Side-chain replacements in a minibinder against a RimJ/RimL family N-acetyltransferase

The binder covers a patch of helices, neighbouring loops and a short stretch of strand on a RimJ/RimL family protein N-acetyltransferase from Rhodobacterales. The target sequence may represent one domain of that protein. All structures and binding effects described here are computed, and however plausible they look, none has been measured.

Target sequence: MISPVTIPCPGAPIAEAARAALPVLRTQRLVLRAPELGDFALFKQLFSLPTAKFMGQPPDNEAIWAQFTNYTAGWTLRGDGMFTVCQNNTPVGFIFAGVEIGDQAIELGFFIAPEAQGQGIASEAATATLAHLRSLGPDQIVSYVAPENTASQALVAKLGGEQTGTLDGALVFSYPLDSDGGPEAYA

Starting binder, 87 residues: SEEEIESLKAQIRALRVEVQAKRDAVGDDPDAAEALEEDPTGMRFFILAGQLRVALRKASGGKPPENPLAGLTFAEAAPAIDRLLEQ

The two are predicted to dock like this:
């Protein structure tokens, strides 16, 4: 059993200062921020779900921790990475907004806790994250969606994603970057 | 292709009736309305709308169509789709 959050952390002020420099996205009811050590409990919980197969299904707690830290490391290495999605100061999910090995472009990925599903949280968080990514001026933003993952396909379509191909069995969706997508200001 | 566009429009029109009926059935109950976000008919409706947008972009030589469902809930979706269906 690995529990990095229980080991005393004398360097916490350094980590807090680093996180304070990172983007915080705010919506009507959500705050999206870089992960904190305590968010690992929710991240680990999501890997116990059937949908974890779409997240690479790491074989043990050590692999789950490695993936949590990998998704977080982009903030210091690239300036992009995973957001923890919070409602009323409580983590309810994550939006990945970064790059992994094998990605064609900056990836937008979504993981919302089952008890928070059905409330439009994923759509609200993803809309804010997509706007943030567009403001950075990337060449391309994509999502990779398993053909069996109907909920994610619906969400990506709702966000304006367009299927452009496949990669290793996943559907690849690209998000238009210019204003030709119409006035999303109404949303 | 034109055949693909008309097939997608027909499927969306059929689902639009069901989406509207489910929306009407929940009335003013906000908890029931939120639960519709994970309804399989709604998921299929949004997927088909995305496919239609891709088909319309291809038919127009790359001109992006509007995304009238952007930011909308399931409950708001059925009346909003008309702008795509008219293209």
């Amino acid at each position: 059993m690995i529990s990095p959050v229980t080991i005393p952390c004398p360097g916490a002020p350094i980590a807090e200062a680093a996180r304070a420099a990172l983007p915080v996205l705010r919506t009507q009811r959500l705050v999206l921020r870089a992960p904190e050590l305590g968010d690992f409990a929710l991240f680990k919980q999501l890997f116990s779900l059937p949908t974890a197969k779409f997240m690479g299904q790491p074989p043990d707690n050590e692999a789950i921790w490695a993936q949590f830290t990998n998704y977080t490391a982009g903030w210091t290495l690239r300036g992009d990475g995973m957001f923890t999605v919070c409602q009323n100061n409580t983590p309810v999910g994550f939006i990945f907004a970064g790059v992994e090995i094998g990605d064609q472009a900056i990836e937008l990925g979504f993981f919302i806790a089952p008890e928070a599903q059905g409330q439009g949280i994923a759509s609200e968080a993803a809309t804010a994250t997509l706007a943030h990514l567009r403001s950075l001026g990337p060449d391309q933003i994509v999502s990779y969606v398993a053909p069996e993952n109907t909920a994610s396909q619906a969400l990506v379509a709702k966000l304006g994603g367009e299927q452009t191909g496949t990669l290793d069995g996943a559907l690849v969706f690209s998000y238009p970057l210019d204003s030709d997508g119409g006035p999303e200001a109404y949303a | 292709s034109e055949e693909e566009i008309e097939s997608l429009k027909a499927q969306i029109r059929a689902l639009r009736v069901e989406v509207q009926a489910k929306r009407d059935a929940v009335g003013d109950d906000p908890d029931a309305a939120e639960a519709l976000e994970e309804d399989p008919t709604g998921m299929r409706f949004f997927i088909l709308a995305g496919q239609l947008r891709v088909a319309l972009r291809k038919a127009s030589g790359g001109k992006p169509p509007e995304n009238p469902l952007a930011g909308l809930t399931f409950a708001e979706a059925a009346p909003a789709i008309d702008r795509l269906l008219e293209q």

In the starting model, the binder's second helix lies against target Arg29, Lys158 and the loop from Gln117 to Gln119. Its third helix runs across the target helix bearing Ala154 and on to Glu162, and the loop that follows reaches target Asp180 and Lys158. Each mutant is made from, and compared with, the reference, meaning the best design so far.

Mutant 1. P64K replaces a binder loop proline that rests against target Asp180. The modelled interaction gets weaker. No reliable binding pose emerges, so the lysine's contacts cannot be read. A positive charge might seem suited to an aspartate, but the loop may depend on proline's compact, rigid ring.

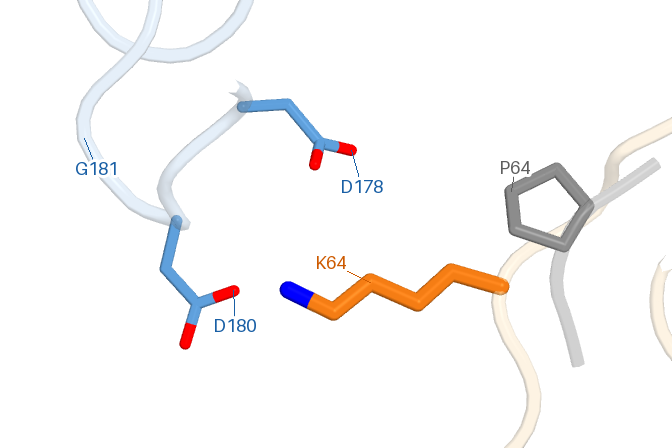
P64K near target Asp178, Asp180 and Gly181, with the old side chain in gray, the new one in orange and target residues in blue. The close-ups each come from a single predicted structure, whose polar contacts are dashed; the text follows the consensus of the predictions, so the two can differ.

Mutant 2. P65M changes the next proline, which has no lasting contact with the target. Predicted affinity is essentially unchanged. Methionine finds no steady partner either, suggesting that this position contributes little to the interface. The starting design remains the reference.

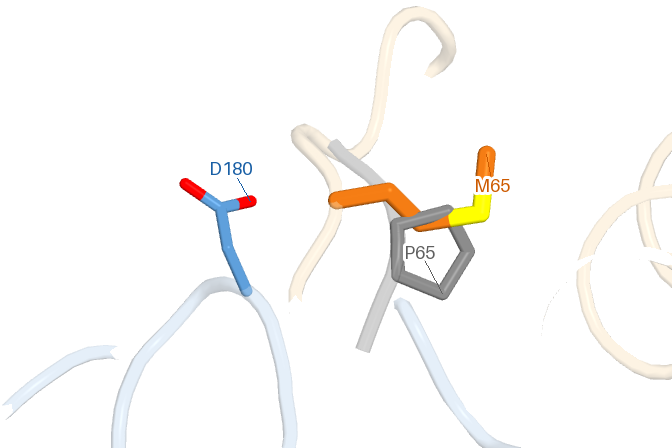
P65M with target Asp180.

Mutant 3. L69T puts a small polar side chain in place of a loop leucine that only grazes target Lys158. The modelled interface is about as good as before. Thr69 forms a hydrogen bond to the backbone of Lys158, but such a bond may do little more than replace one to water. The replacement is not kept.

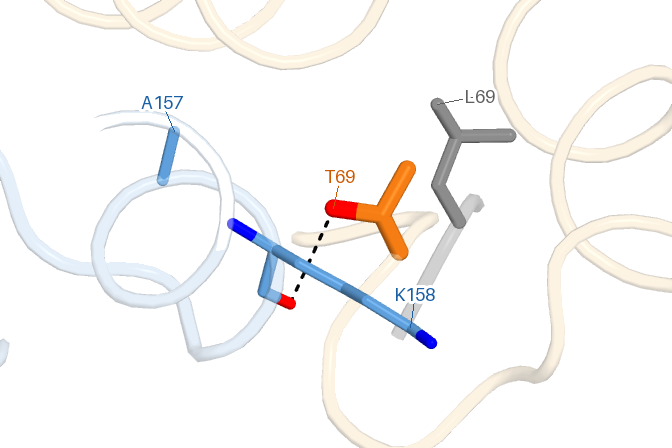
L69T beside target Ala157 and Lys158.

Mutant 4. F46G removes a phenylalanine side chain from the third helix, where it lies against target Ala154 and Lys158. Predicted affinity falls sharply, and the complex has no dependable pose. Glycine both gives up nonpolar surface and tends to destabilize helices, and either effect could be responsible.

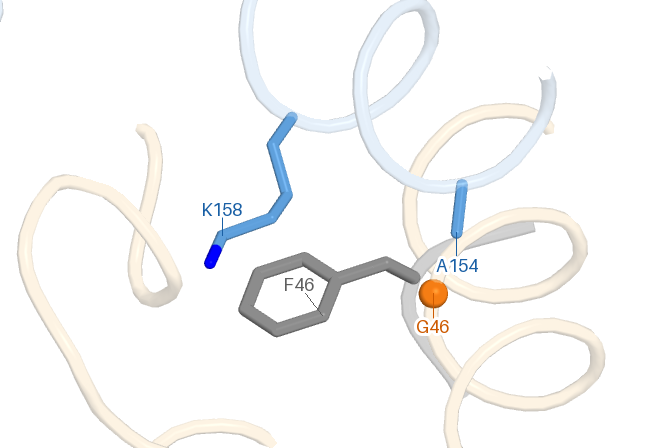
F46G opposite target Ala154 and Lys158.

Mutant 5. I47F enlarges the neighbouring isoleucine, which sits against target Gln153 and Ala154. The modelled interaction gets much weaker. With no trustworthy pose to inspect, a reasonable inference is that this spot on the target helix needs isoleucine's particular shape, which an aromatic ring cannot reproduce.

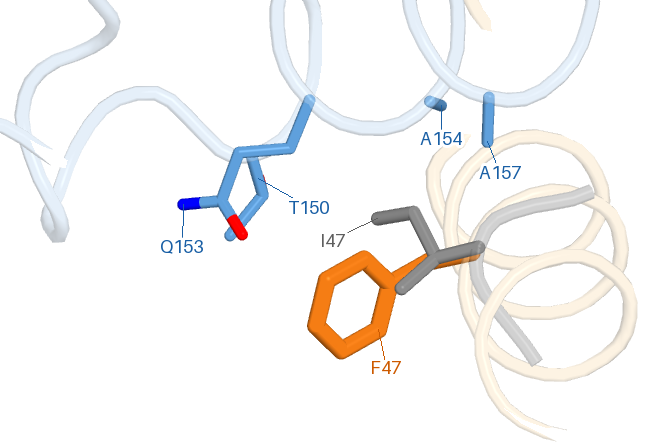
I47F with target Thr150, Gln153, Ala154 and Ala157.

Mutant 6. V54K introduces a positive charge farther along the third helix, where valine touches target Glu162. The modelled interface deteriorates, and the binder's placement becomes uncertain. Binder Arg53 and Arg57 already pair with this glutamate, so another cation may only crowd them while sacrificing valine's packing.

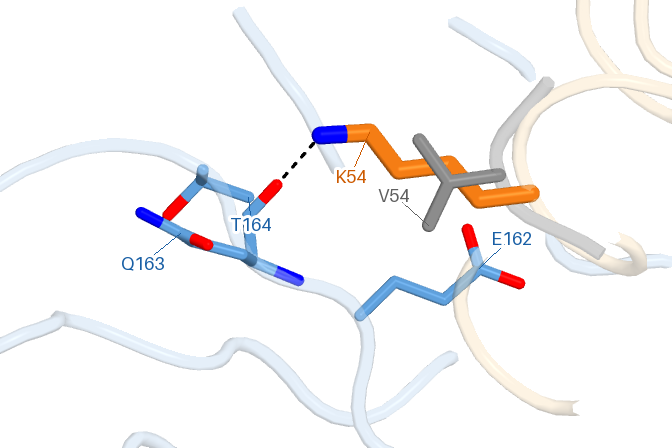
V54K near target Glu162, Gln163 and Thr164.

Mutant 7. E37L exchanges a glutamate in the second helix, salt-bridged to target Lys158, for leucine. Predicted affinity rises. Leu37 nestles against target Ala154, Leu155 and Lys158, and the pose shifts. Binder Glu34 loses its salt bridge to target Arg29, while binder Asp31 gains one, though it also comes close to the like-charged target Glu124.

Burying nonpolar surface, which includes the hydrocarbon stem of a lysine, is probably worth more here than the original ion pair, although the shift may also contribute. E37L becomes the reference.

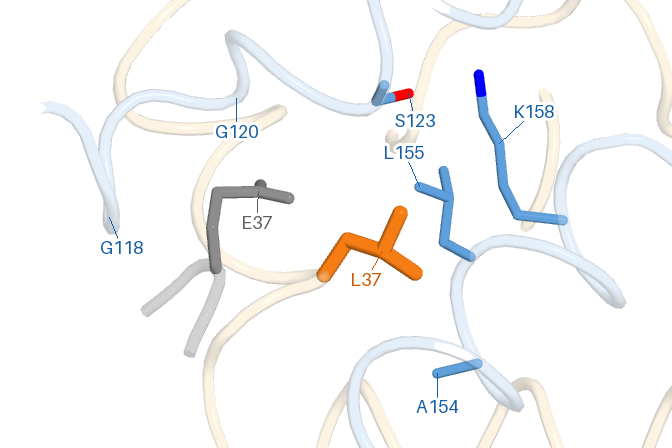
E37L among target Gly118, Gly120, Ser123, Ala154, Leu155 and Lys158.

Mutant 8. P64K is tried on the new reference, in which the proline lies against target Gly181. The modelled interaction gets weaker. This time Lys64 is seen forming a salt bridge with target Asp180, but that evidently does not make up for losing the proline, perhaps because the loop becomes more flexible.

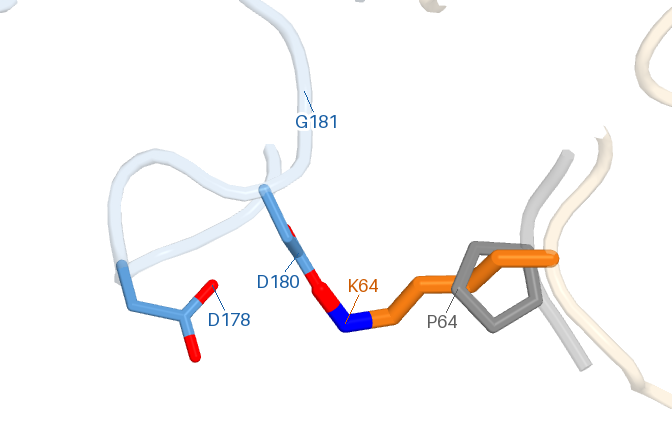
P64K with target Asp178, Asp180 and Gly181.

Mutant 9. I47L swaps isoleucine for its isomer at a position that now contacts target Thr150, Gln153 and Ala154. Predicted affinity drops steeply, with no convincing pose. Leucine matches isoleucine in size and nearly in hydrophobicity, but branches one carbon farther from the backbone. Together with I47F, this suggests that the site selects for shape.

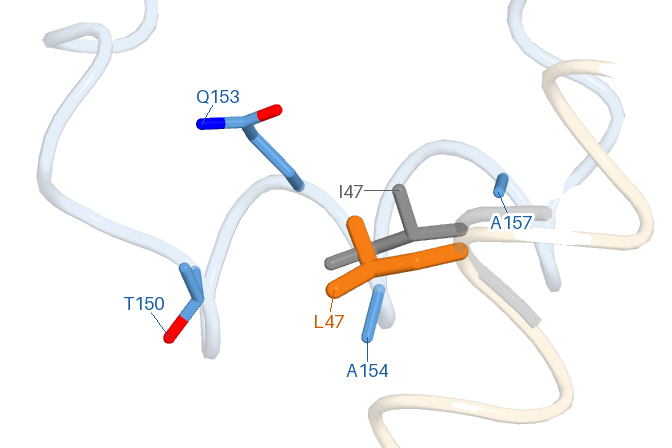
I47L against target Thr150, Gln153, Ala154 and Ala157.

Mutant 10. N67D gives a negative charge to a loop asparagine that has no stable contact with the target. The modelled interface deteriorates, and no pose can be assigned reliably. Direct contacts do not explain this, although longer-range repulsion from the acidic target loop holding Asp178 and Asp180 is one possibility.

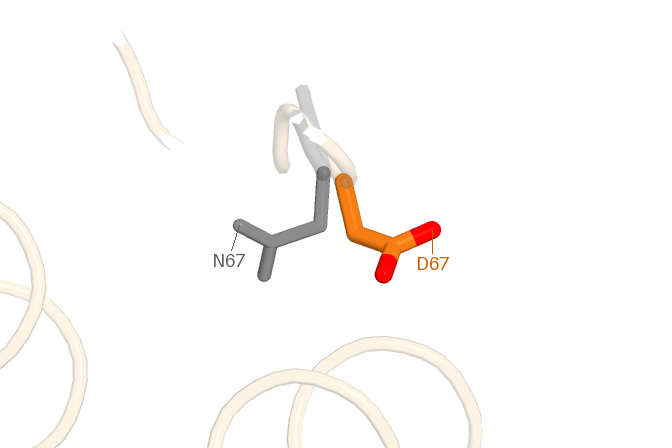
N67D, with no target residue close enough to be drawn.

Mutant 11. T73S trims a methyl group from a loop threonine that brushes target Lys158. Predicted affinity holds about level. Serine makes no persistent contact, so the original touch probably matters little. The reference stays as it is.

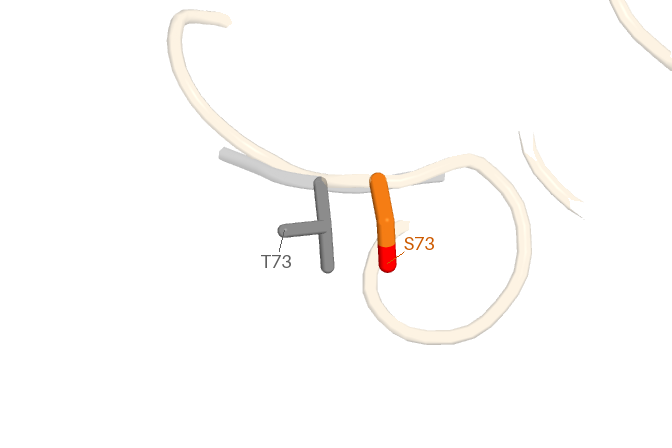
T73S, with no target residue within drawing range.

Mutant 12. P64Y places a large aromatic residue where proline meets target Gly181. The modelled interaction becomes far weaker, and the model cannot place the binder with confidence. Tyrosine and lysine are both larger than proline and both free the backbone, so either crowding or lost rigidity would fit the results at this position.

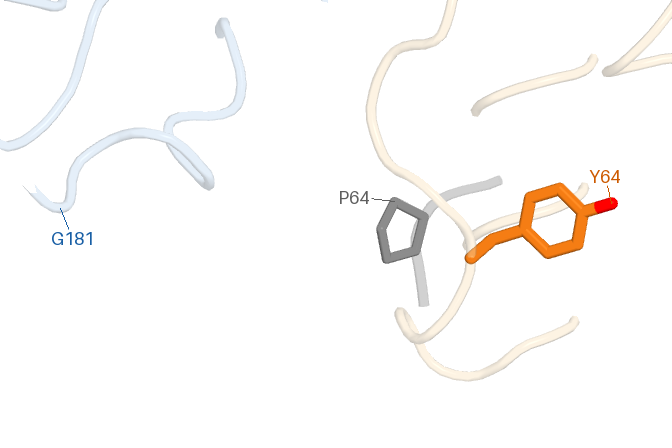
P64Y next to target Gly181.

Mutant 13. A78V adds bulk to an alanine in the fourth helix that makes no steady contact with the target. Predicted affinity rises markedly. Val78 makes none either, so the interface contacts offer no explanation. Better packing within the binder is conceivable but not demonstrated. The reference now carries E37L + A78V.

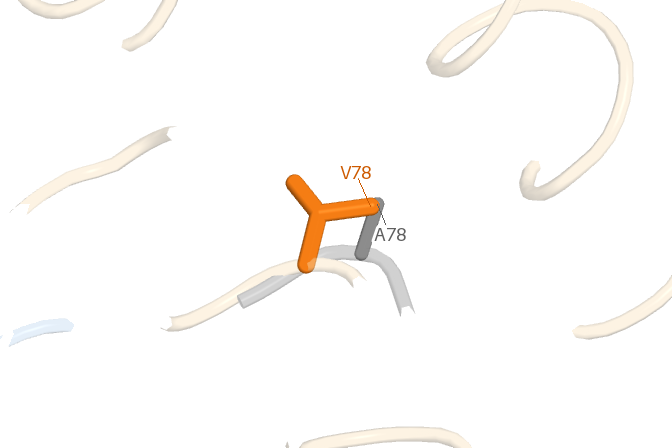
A78V, with no target residue near enough to be shown.

Mutant 14. P68A replaces another loop proline, one without a consistent target partner. The modelled interface improves. Ala68 itself only skims target Asp180, but binder Arg57 gains a salt bridge to target Asp178, and binder Pro64 now rests on the same aspartate. Releasing the backbone at this point may let the binder settle against the acidic target loop. P68A joins the reference.

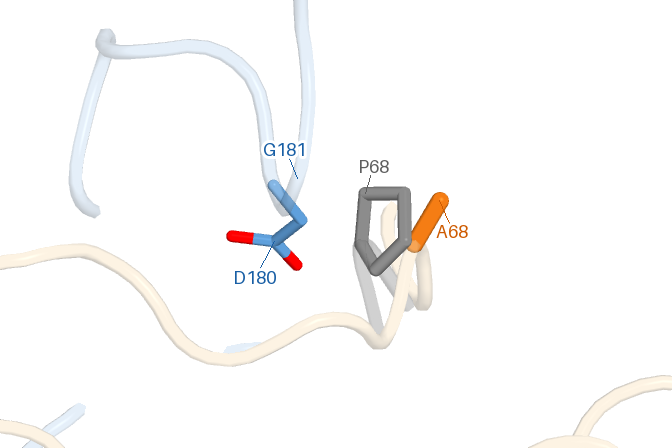
P68A near target Asp180 and Gly181.

Mutant 15. M43Q substitutes a polar side chain of similar length for a third-helix methionine lying on target Ala151 and Ala154. Predicted affinity falls. Gln43 keeps those contacts and adds a hydrogen bond to target Thr150, and binder Phe46 gains contact with Ala154. However, binder Leu37 leaves target Ala154 and Leu155, and binder Arg53 loses its salt bridge to target Glu162. An amide probably suits this nonpolar patch less well than methionine and unsettles the surrounding fit.

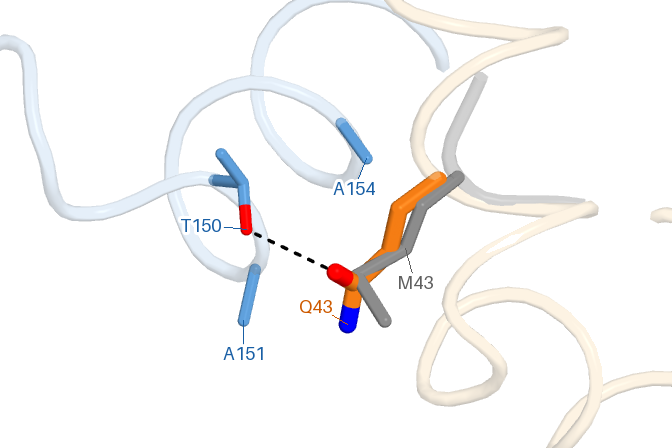
M43Q with target Thr150, Ala151 and Ala154.

Mutant 16. E38Q neutralizes a second-helix glutamate that rests on target Gly118 and hydrogen-bonds to the backbone of Gly118, Gln119 and Gly120. The modelled interface deteriorates severely. Gln38 makes only glancing contact with target Gln117 and Gly118. Binder Asp31 no longer packs against target Arg29, and binder Glu34 loses its hydrogen bond to target Ser123.

Neither Asp31's move away from target Glu124 nor new packing by binder Met43 and Phe46 compensates. The target loop leads into a helix and probably presents backbone NH groups, which a charged carboxylate can engage better than a neutral amide.

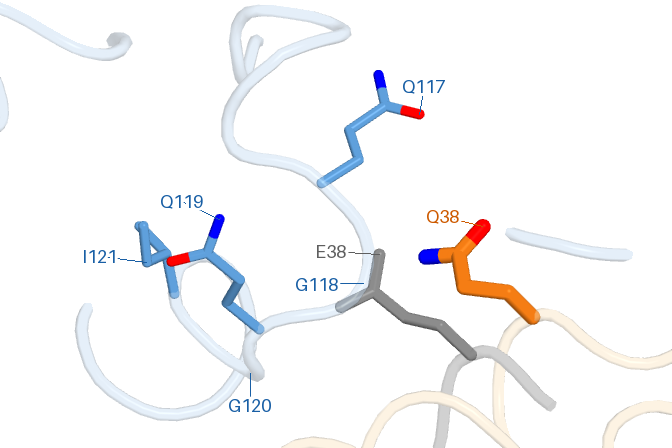
E38Q at the target segment from Gln117 to Ile121.

Mutant 17. R53M removes the charge from a third-helix arginine that forms a salt bridge with target Glu162. The modelled interaction gets much weaker. Met53 hardly reaches the glutamate, and binder Arg57 and Pro64 both lose their contacts with target Asp178. The arginine's ion pair appears to help hold this whole end of the interface in place.

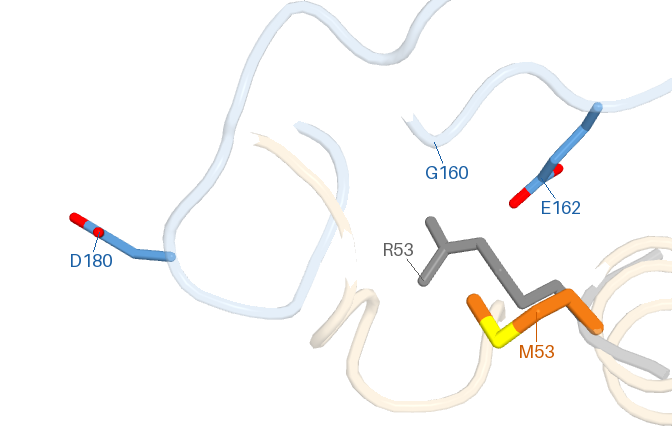
R53M with target Gly160, Glu162 and Asp180.

The best design overall is E37L + A78V + P68A. Its predicted affinity is far above that of the starting binder, and its interface is modelled with confidence.

Final binder sequence: SEEEIESLKAQIRALRVEVQAKRDAVGDDPDAAEALLEDPTGMRFFILAGQLRVALRKASGGKPPENALAGLTFAEAVPAIDRLLEQ

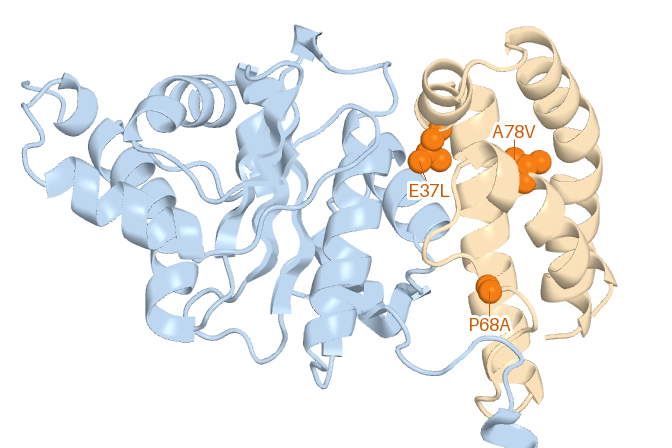
The whole final complex, with the target in pale blue, the binder in pale orange and the side chains that differ from the start as orange spheres.

For this target, the predictions favor a nonpolar centre flanked by charged anchors. Binder Leu37, Met43, Phe46 and Ile47 cover the target helix from Thr150 to Lys158. The models prefer leucine to glutamate at 37, methionine to glutamine at 43 and phenylalanine to glycine at 46. Position 47 appears to need isoleucine's shape, since even leucine fares poorly.

On one flank, the predictions favor a carboxylate at binder position 38 facing the backbone of target Gly118 to Gly120. On the other, they favor arginine at binder position 53 paired with target Glu162, and valine over lysine at 54. Binder Arg57 bridges target Glu162 and Asp178, though it is not itself tested. They also favor proline at binder position 64, alanine at 68 and, for reasons the contacts leave open, valine at 78. Binder positions 65, 69 and 73 tolerate the replacements tried.

The models argue against larger residues at binder position 64, aspartate at 67 and neutralizing either anchor. They also caution against trading packing or rigidity for a polar contact, since the new hydrogen bonds and salt bridge made by Thr69, Gln43 and Lys64 in the binder bring no predicted gain.